Side-chain replacements in a minibinder against a sugar-phosphate isomerase

The target is a bacterial sugar-phosphate isomerase of the RpiB/LacA/LacB family.

Target sequence: MRVYLGADHQGFFLKNKVRDYLTKAGYQITDYSNEELDPDDDFPKYAKLAAKRVVDEKDDTDVAILVCGGGQGMCMAANRIKGVRAIVASSVEDATYGRNDNDANVLCLPARVLDREYNIPLWRDIVDAFMNTPFAGAERYIRRNRELDQLD

Starting binder sequence: LTLPELPYLTRKLSRAIQRLVARKGFDSDSDDDDQTDSPDPELRRLYRRHAALKRAQAAAFARWLAEHGQ

Predicted structure:
Amino acid sequence: MRVYLGADHQGFFLKNKVRDYLTKAGYQITDYSNEELDPDDDFPKYAKLAAKRVVDEKDDTDVAILVCGGGQGMCMAANRIKGVRAIVASSVEDATYGRNDNDANVLCLPARVLDREYNIPLWRDIVDAFMNTPFAGAERYIRRNRELDQLD
Amino acid sequence: LTLPELPYLTRKLSRAIQRLVARKGFDSDSDDDDQTDSPDPELRRLYRRHAALKRAQAAAFARWLAEHGQ
Repeated sequence: MRVYLGADHQGFFLKNKVRDYLTKAGYQITDYSNEELDPDDDFPKYAKLAAKRVVDEKDDTDVAILVCGGGQGMCMAANRIKGVRAIVASSVEDATYGRNDNDANVLCLPARVLDREYNIPLWRDIVDAFMNTPFAGAERYIRRNRELDQLD
Repeated sequence: LTLPELPYLTRKLSRAIQRLVARKGFDSDSDDDDQTDSPDPELRRLYRRHAALKRAQAAAFARWLAEHGQ
């Protein structure tokens, strides 16, 4: 199972923390972010690169984690790609329900909110919930996702 | 098994369930999330296996957090 990462300058440092954490947990990582901080970069290209891989891969289990200042821009950009189910998560419950109910395949993290904590980081609990909450697979959830994909 | 392997297996099984539901045209409006009693024997088997893997995944993640989640 592979995780595709993307971040603009506002998400760069939190993305590195997420990358290091998931590497330690044994996940395979592909990071589409700049190698170094670029204070003038724009988020849409990173969202496109990472989220496109999620829907193009045959394995159908790969996910993306996208980090910017507010998380909303990354989520909007990713959801322009057919088959992407991107969520913004500022709580563990956001990630848990997005996985359980909606089979979310892209997680967007708001670095302005999440990259401020010094104790047990909320971002880590959110990432854990996203990675480790299975889709419930109830027939009504599957139907609603099919209807979502038909909106085109 | 490593921490990523159980989420991977559970997600693969979820994909198999989704494909089977789509192929057979099943569509329940029930609010009951317990699909382990599906009248279709193939779906029932997959949902029972999915429930077992979900429990194994939760247990394995809890063990991993106890060792590394400081």

All structures and effects described here are computed predictions, judged at the binding interface, and none has been measured.

Problem: What happens when the starting binder, the first parent, receives R15->A in helix 1 and S28->D in the loop?

Solution: Predicted binding is unchanged, and the parent stays. A15 still touches target D60 but loses arginine's salt bridges to D60 and D103. D28 keeps a backbone hydrogen bond to target E139 while bringing a like charge near it. New hydrogen bonds from binder Q18 and D27 may offset these costs.

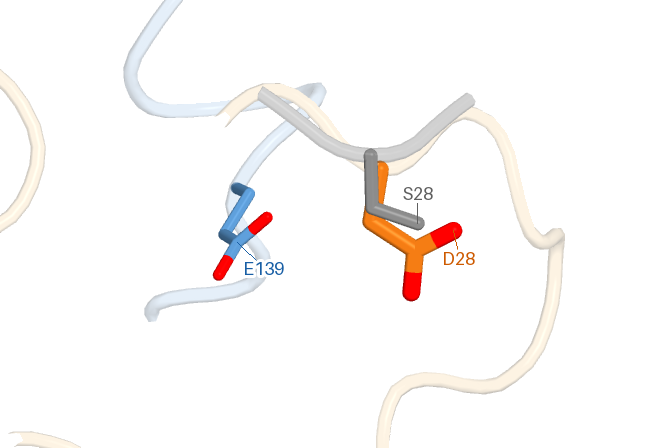
S28->D beside target E139, with the old side chain gray, the new one orange and the target residue blue. Each close-up shows one of several predicted models, with close polar atoms joined by dashes; only those that persist from model to model count as bonds in the text.

Problem: How does the binder fare with Y8->R in helix 1 and D27->G in the loop?

Solution: The pair is predicted to be tolerated, but is not kept. R8 preserves packing against target M1 and T61 and turns the hydrogen bond to D59 into a salt bridge. G27 gives up the salt bridge to target R143, so gain and loss may cancel.

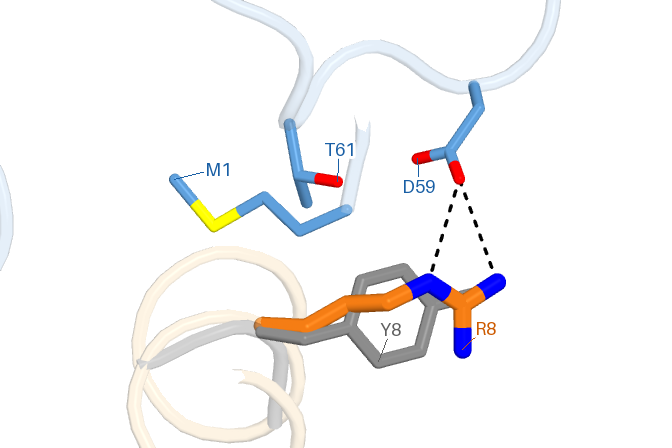
Y8->R with target M1, D59 and T61.

Problem: Does D32->L, a hydrophobic replacement in the binder's acidic loop, matter?

Solution: It is predicted to be harmless, and the parent stands. Both side chains only graze target R140, so there is apparently little to gain or lose.

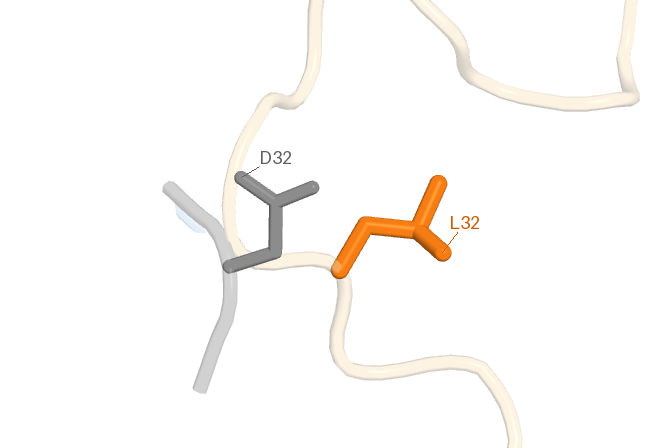
D32->L, with no target residue near enough to be drawn.

Problem: What follows from P4->Y and R11->D, both in binder helix 1?

Solution: Predicted affinity is about the same, and neither is kept. Y4 retains target G26 and Y27 but loses A25. Binder R11 sits near the like charge of target R99 and hydrogen-bonds to the backbone of F130 and M131. D11 instead forms a salt bridge with target R99 and bonds to the F135 backbone, while losing M1. This looks like an even trade.

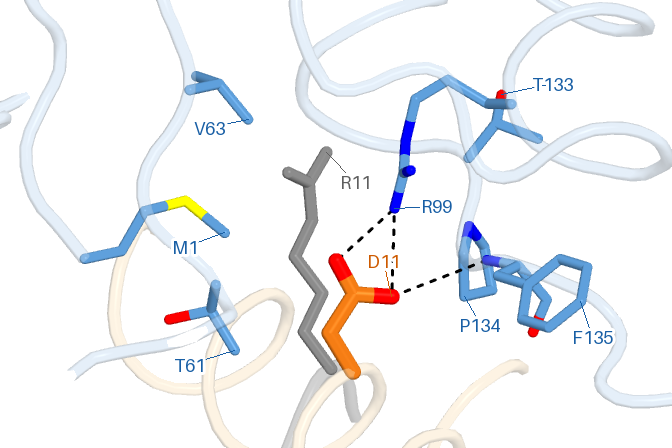
R11->D among target M1, T61, V63, R99, T133, P134 and F135.

Problem: What does S38->H do in the binder loop?

Solution: Predicted binding is improved, and this candidate becomes the parent. Serine has no lasting contact with the target, whereas histidine hydrogen-bonds to target E139, probably because its longer side chain can reach the carboxylate. Binder W64 also gains packing against target K24.

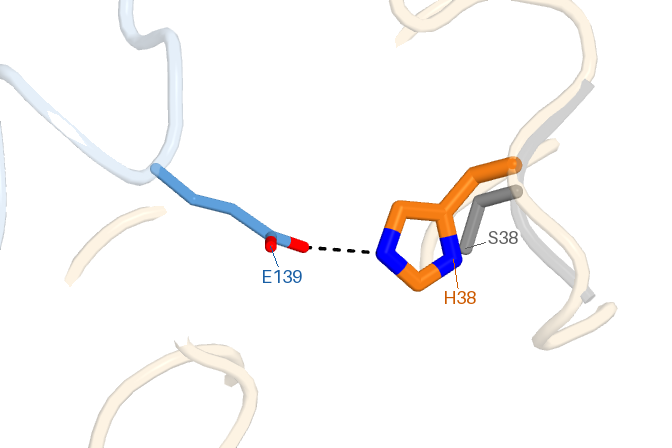
S38->H with target E139.

Problem: How does F26->S, removing an aromatic ring from the binder loop, affect the complex?

Solution: The replacement is predicted to be tolerated, and the parent remains. Phenylalanine rests against target E139, while serine hydrogen-bonds to it. That bond, with new contacts from binder D32 to target R140 and binder Q35 to target A138, may make up for the ring.

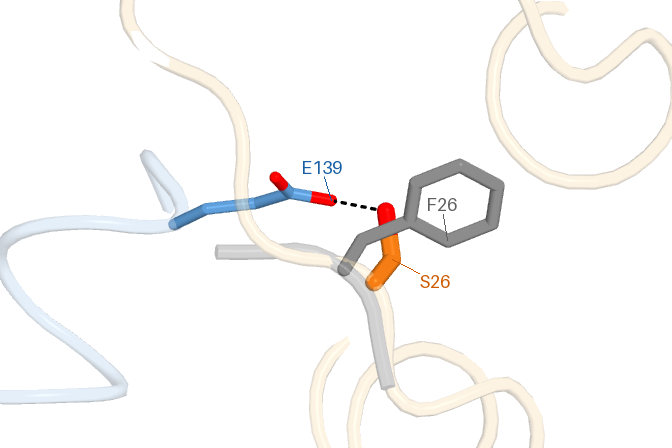
F26->S with target E139.

Problem: What is the effect of Q57->P in binder helix 2?

Solution: It is predicted to destabilize the complex greatly and is dropped. Glutamine lies against target N132 and bonds to its backbone, while proline makes no consistent contact. Proline lacks the amide hydrogen a helix needs, so it may distort helix 2. Contacts shift on helix 1 too, where binder Y8 loses target D59 and binder T10 loses target P134.

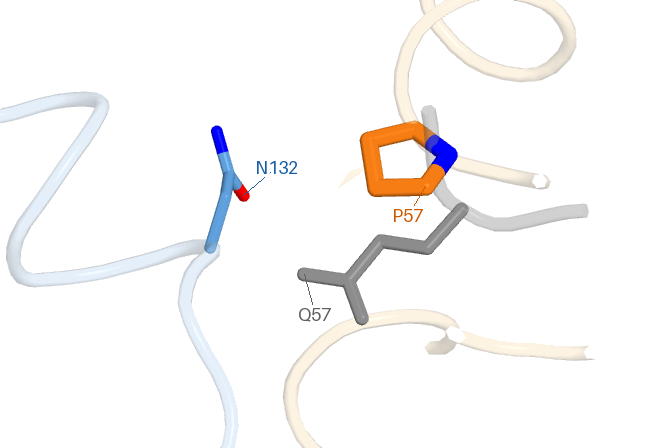
Q57->P near target N132, with the old binder laid onto the new pose.

Problem: Does the extra bulk of A22->V in binder helix 1 make a difference?

Solution: Predicted binding is unchanged, so A22 stays. Valine packs against target R146, which alanine only brushes, but this added contact is apparently too modest to matter.

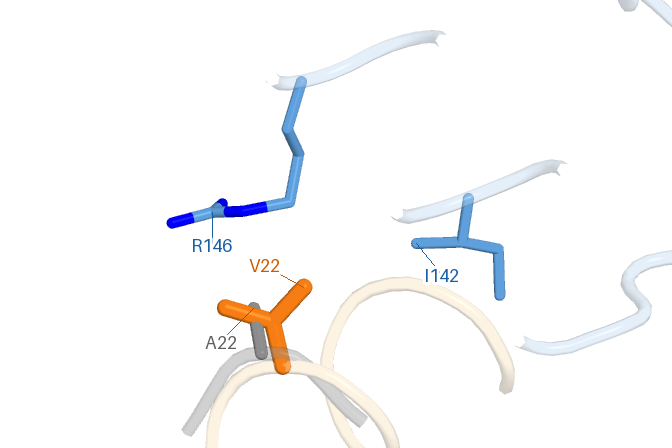
A22->V with target I142 and R146.

Problem: How does a candidate with R11->W and V21->I in helix 1 compare with the parent?

Solution: The pair is predicted to be harmless, and is not carried forward. Tryptophan loses the hydrogen bond to target F130 but removes the like charge near R99 and spreads across V63, R99, M131 and P134. I21 keeps target E139 and loses I142, while binder Y8 and K12 let go of target D59. These losses may balance the broader packing.

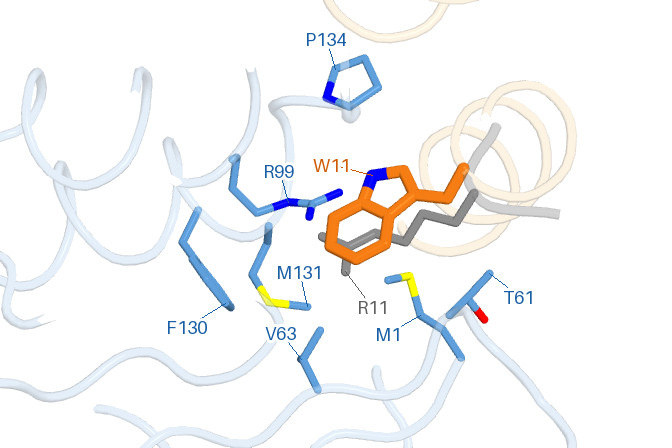
R11->W among target M1, T61, V63, R99, F130, M131 and P134.

Problem: What comes of D31->Y in the binder loop?

Solution: Predicted affinity holds level, and the parent is retained. The backbone hydrogen bond to target R140 gives way to a glancing contact. Binder S28 and Q35 gain hydrogen bonds to target E139, suggesting that the loop can adjust and compensate.

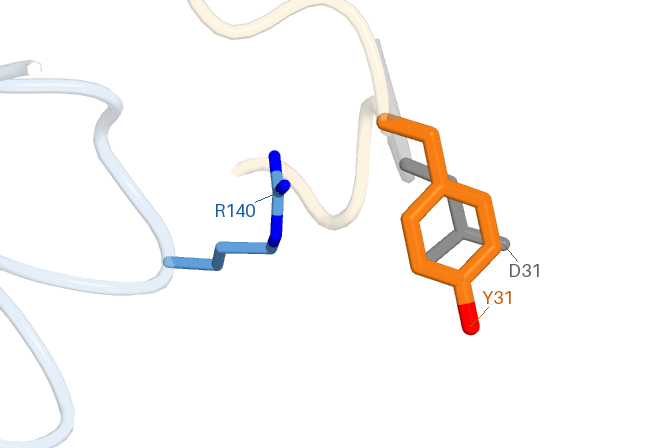
D31->Y with target R140.

Problem: What if Y8->H puts a smaller ring in binder helix 1?

Solution: This is predicted to be tolerated, and Y8 stays. Histidine still lies against target M1 and T61, and it hydrogen-bonds to T61 in place of D59. The preserved packing may matter more than the choice of polar partner.

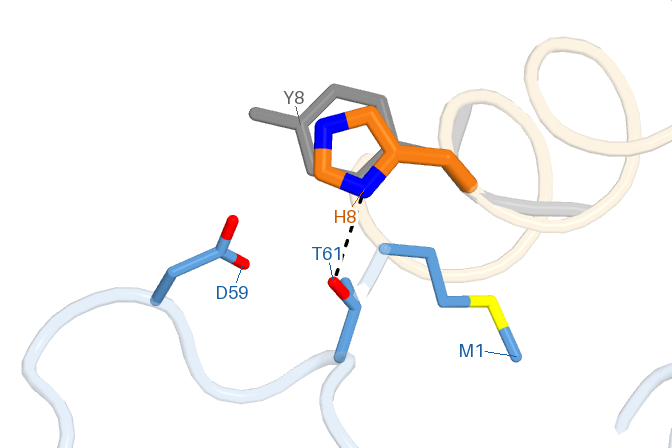
Y8->H with target M1, D59 and T61.

Problem: How does the complex respond to F61->H in binder helix 2?

Solution: Predicted binding is unchanged, as is the parent. Histidine keeps the packing against target D128 and N132 and adds a hydrogen bond to D128. Such a bond may yield little because both partners must give up bonds to water.

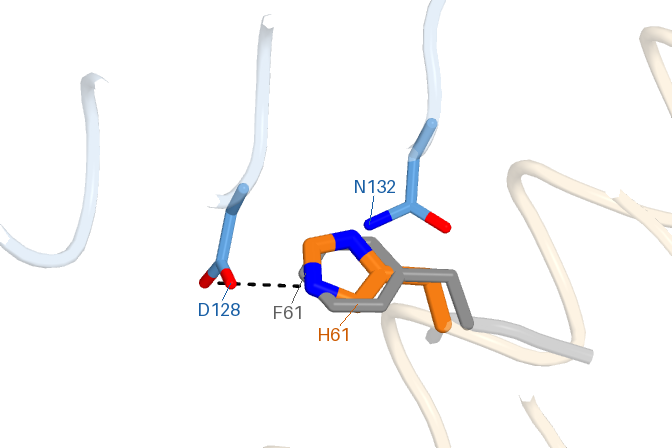
F61->H with target D128 and N132.

Problem: What does I17->S do in binder helix 1?

Solution: It is predicted to be severely damaging and is discarded. The candidate cannot be placed reliably on the target, so its contacts are unknown. Isoleucine only skims target G137, which does not explain so large an effect. It may instead support the binder's own fold in a way that small, polar serine cannot.

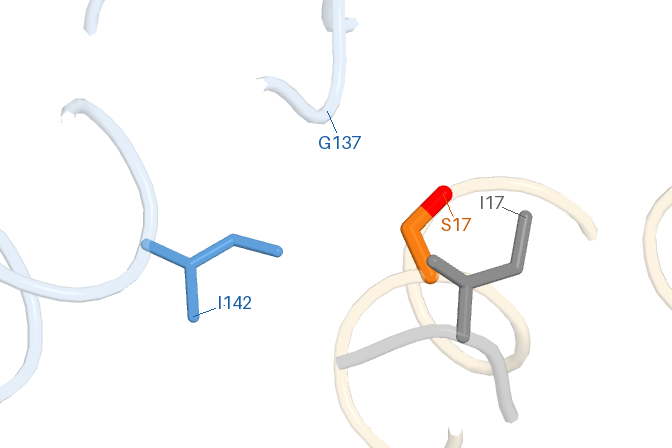
I17->S with target G137 and I142.

Problem: Does adding a hydroxyl through F61->Y in binder helix 2 change anything?

Solution: Predicted affinity is much the same, so F61 remains. Like histidine, tyrosine hydrogen-bonds to target D128 and keeps the ring against D128 and N132. Elsewhere, binder K12 loses target D59 and T61. All three rings seem to serve equally well.

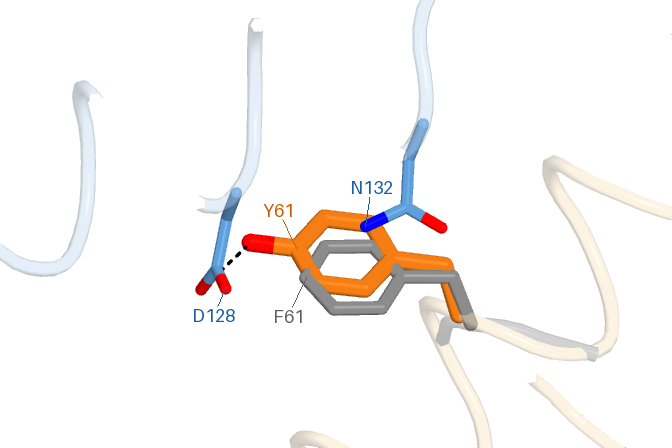
F61->Y with target D128 and N132.

Problem: What results from combining D33->E in the binder loop with Q57->L in helix 2?

Solution: The pair is predicted to be advantageous, giving a new parent. E33 exchanges a salt bridge to target R140 and packing against A136 for hydrogen bonds to N100 and Y141, near the like charge of D101. L57 loses the bond to the backbone of target N132 but still packs there, and leucine generally suits helices. This candidate alone cannot assign the credit.

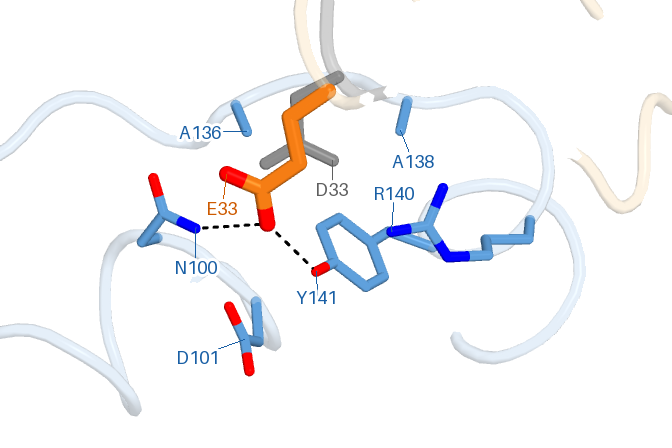
D33->E among target N100, D101, A136, A138, R140 and Y141.

Problem: What happens if E33->D restores the shorter acid to the binder loop while L57 stays?

Solution: Predicted binding is unchanged, and the parent keeps E33. Aspartate also bonds to target N100 and Y141, and adds a salt bridge to R140. Since either acid serves, the preceding gain probably comes mainly from Q57->L.

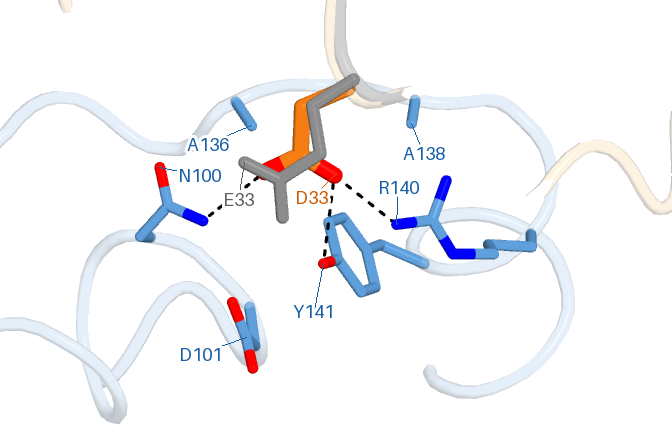
E33->D among target N100, D101, A136, A138, R140 and Y141.

Problem: How does P7->V in binder helix 1 fare?

Solution: Predicted affinity is higher, and the candidate becomes the parent. Proline only grazes target M1, Y27, M131 and N132, whereas valine settles against M1. Firmer hydrophobic contact and a more regular helix are plausible reasons, even though binder H50 loses its hydrogen bond to the backbone of target F135.

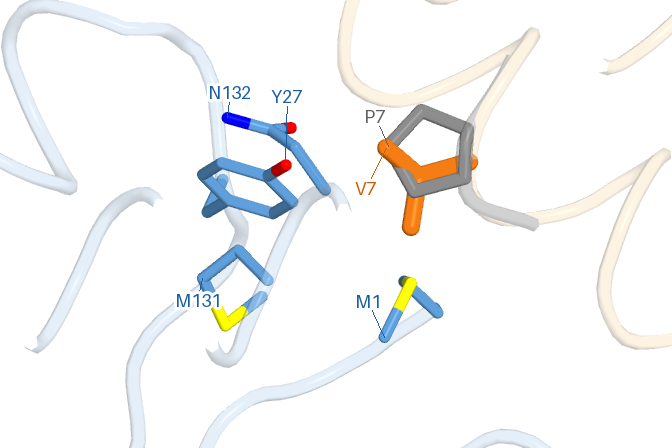
P7->V with target M1, Y27, M131 and N132.

Problem: What is the effect of removing a hydroxyl with Y8->F in binder helix 1?

Solution: It is predicted to be harmless, and Y8 is retained. The hydrogen bond to target D59 disappears, while packing against M1 and T61 persists. Every residue tried here shares that packing, which suggests the bond is dispensable.

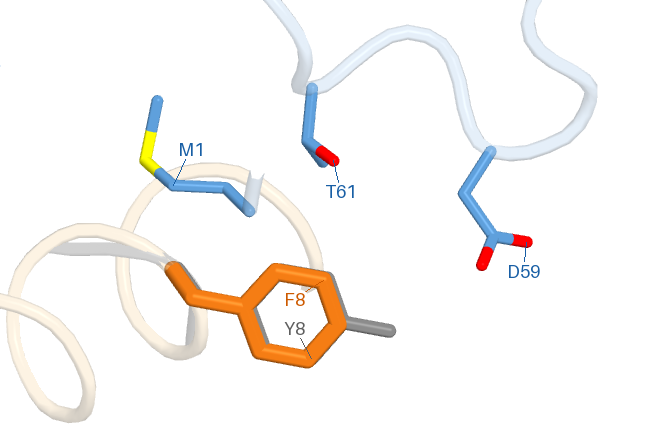
Y8->F with target M1, D59 and T61.

Problem: What does a proline do in the binder loop, as D31->P?

Solution: The replacement is predicted to be tolerated, but is not adopted. Position 31 loses its salt bridge to target R140, while binder E33 gains one and nearby hydrogen bonds rearrange. The loop's acids seem able to cover for one another.

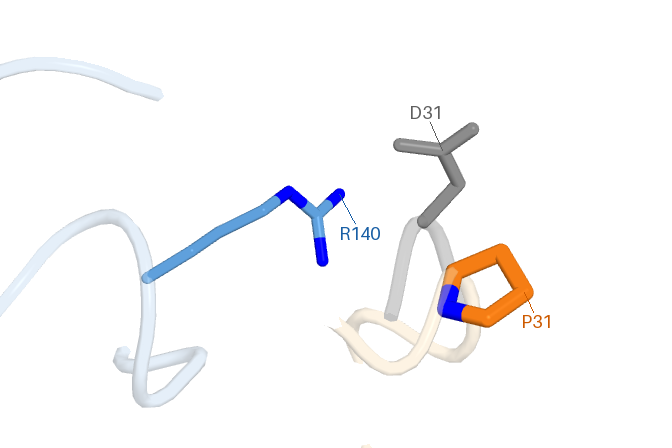
D31->P with target R140.

The best design overall carries P7->V, D33->E, S38->H and Q57->L. Its predicted binding is greatly improved over the start, and its interface is modelled with confidence.

Final binder sequence: LTLPELVYLTRKLSRAIQRLVARKGFDSDSDDEDQTDHPDPELRRLYRRHAALKRALAAAFARWLAEHGQ

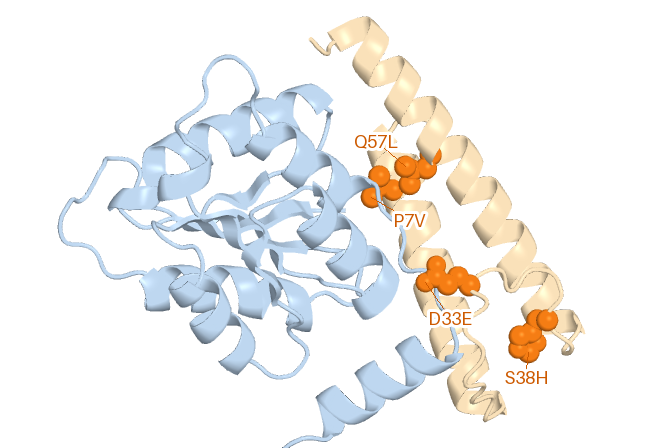
The whole final complex, with the target pale blue, the binder pale orange and the side chains that differ from the start as orange spheres.

In helix 1, the predictions favor valine over proline at binder position 7, against target M1, and accept varied side chains at 8 that pack against target M1 and T61. Binder R11, R15, Q18 and V21 extend this face, although replacements at 11, 15 and 21 are tolerated in pairs with other changes. In helix 2, they favor leucine at 57 beside target N132 and accept any tested ring at 61 beside target D128.

In the loop, the predictions favor histidine at 38 as a hydrogen-bond partner for target E139. Binder D27, D29 and D31 pair with target R140 and R143, and either acid at 33 reaches target N100 and Y141, though an extra polar contact often brings no predicted gain. The replacements to avoid are proline at 57 and serine for the hydrophobic I17, both of which may undermine the helices that hold the binder's contacts in place.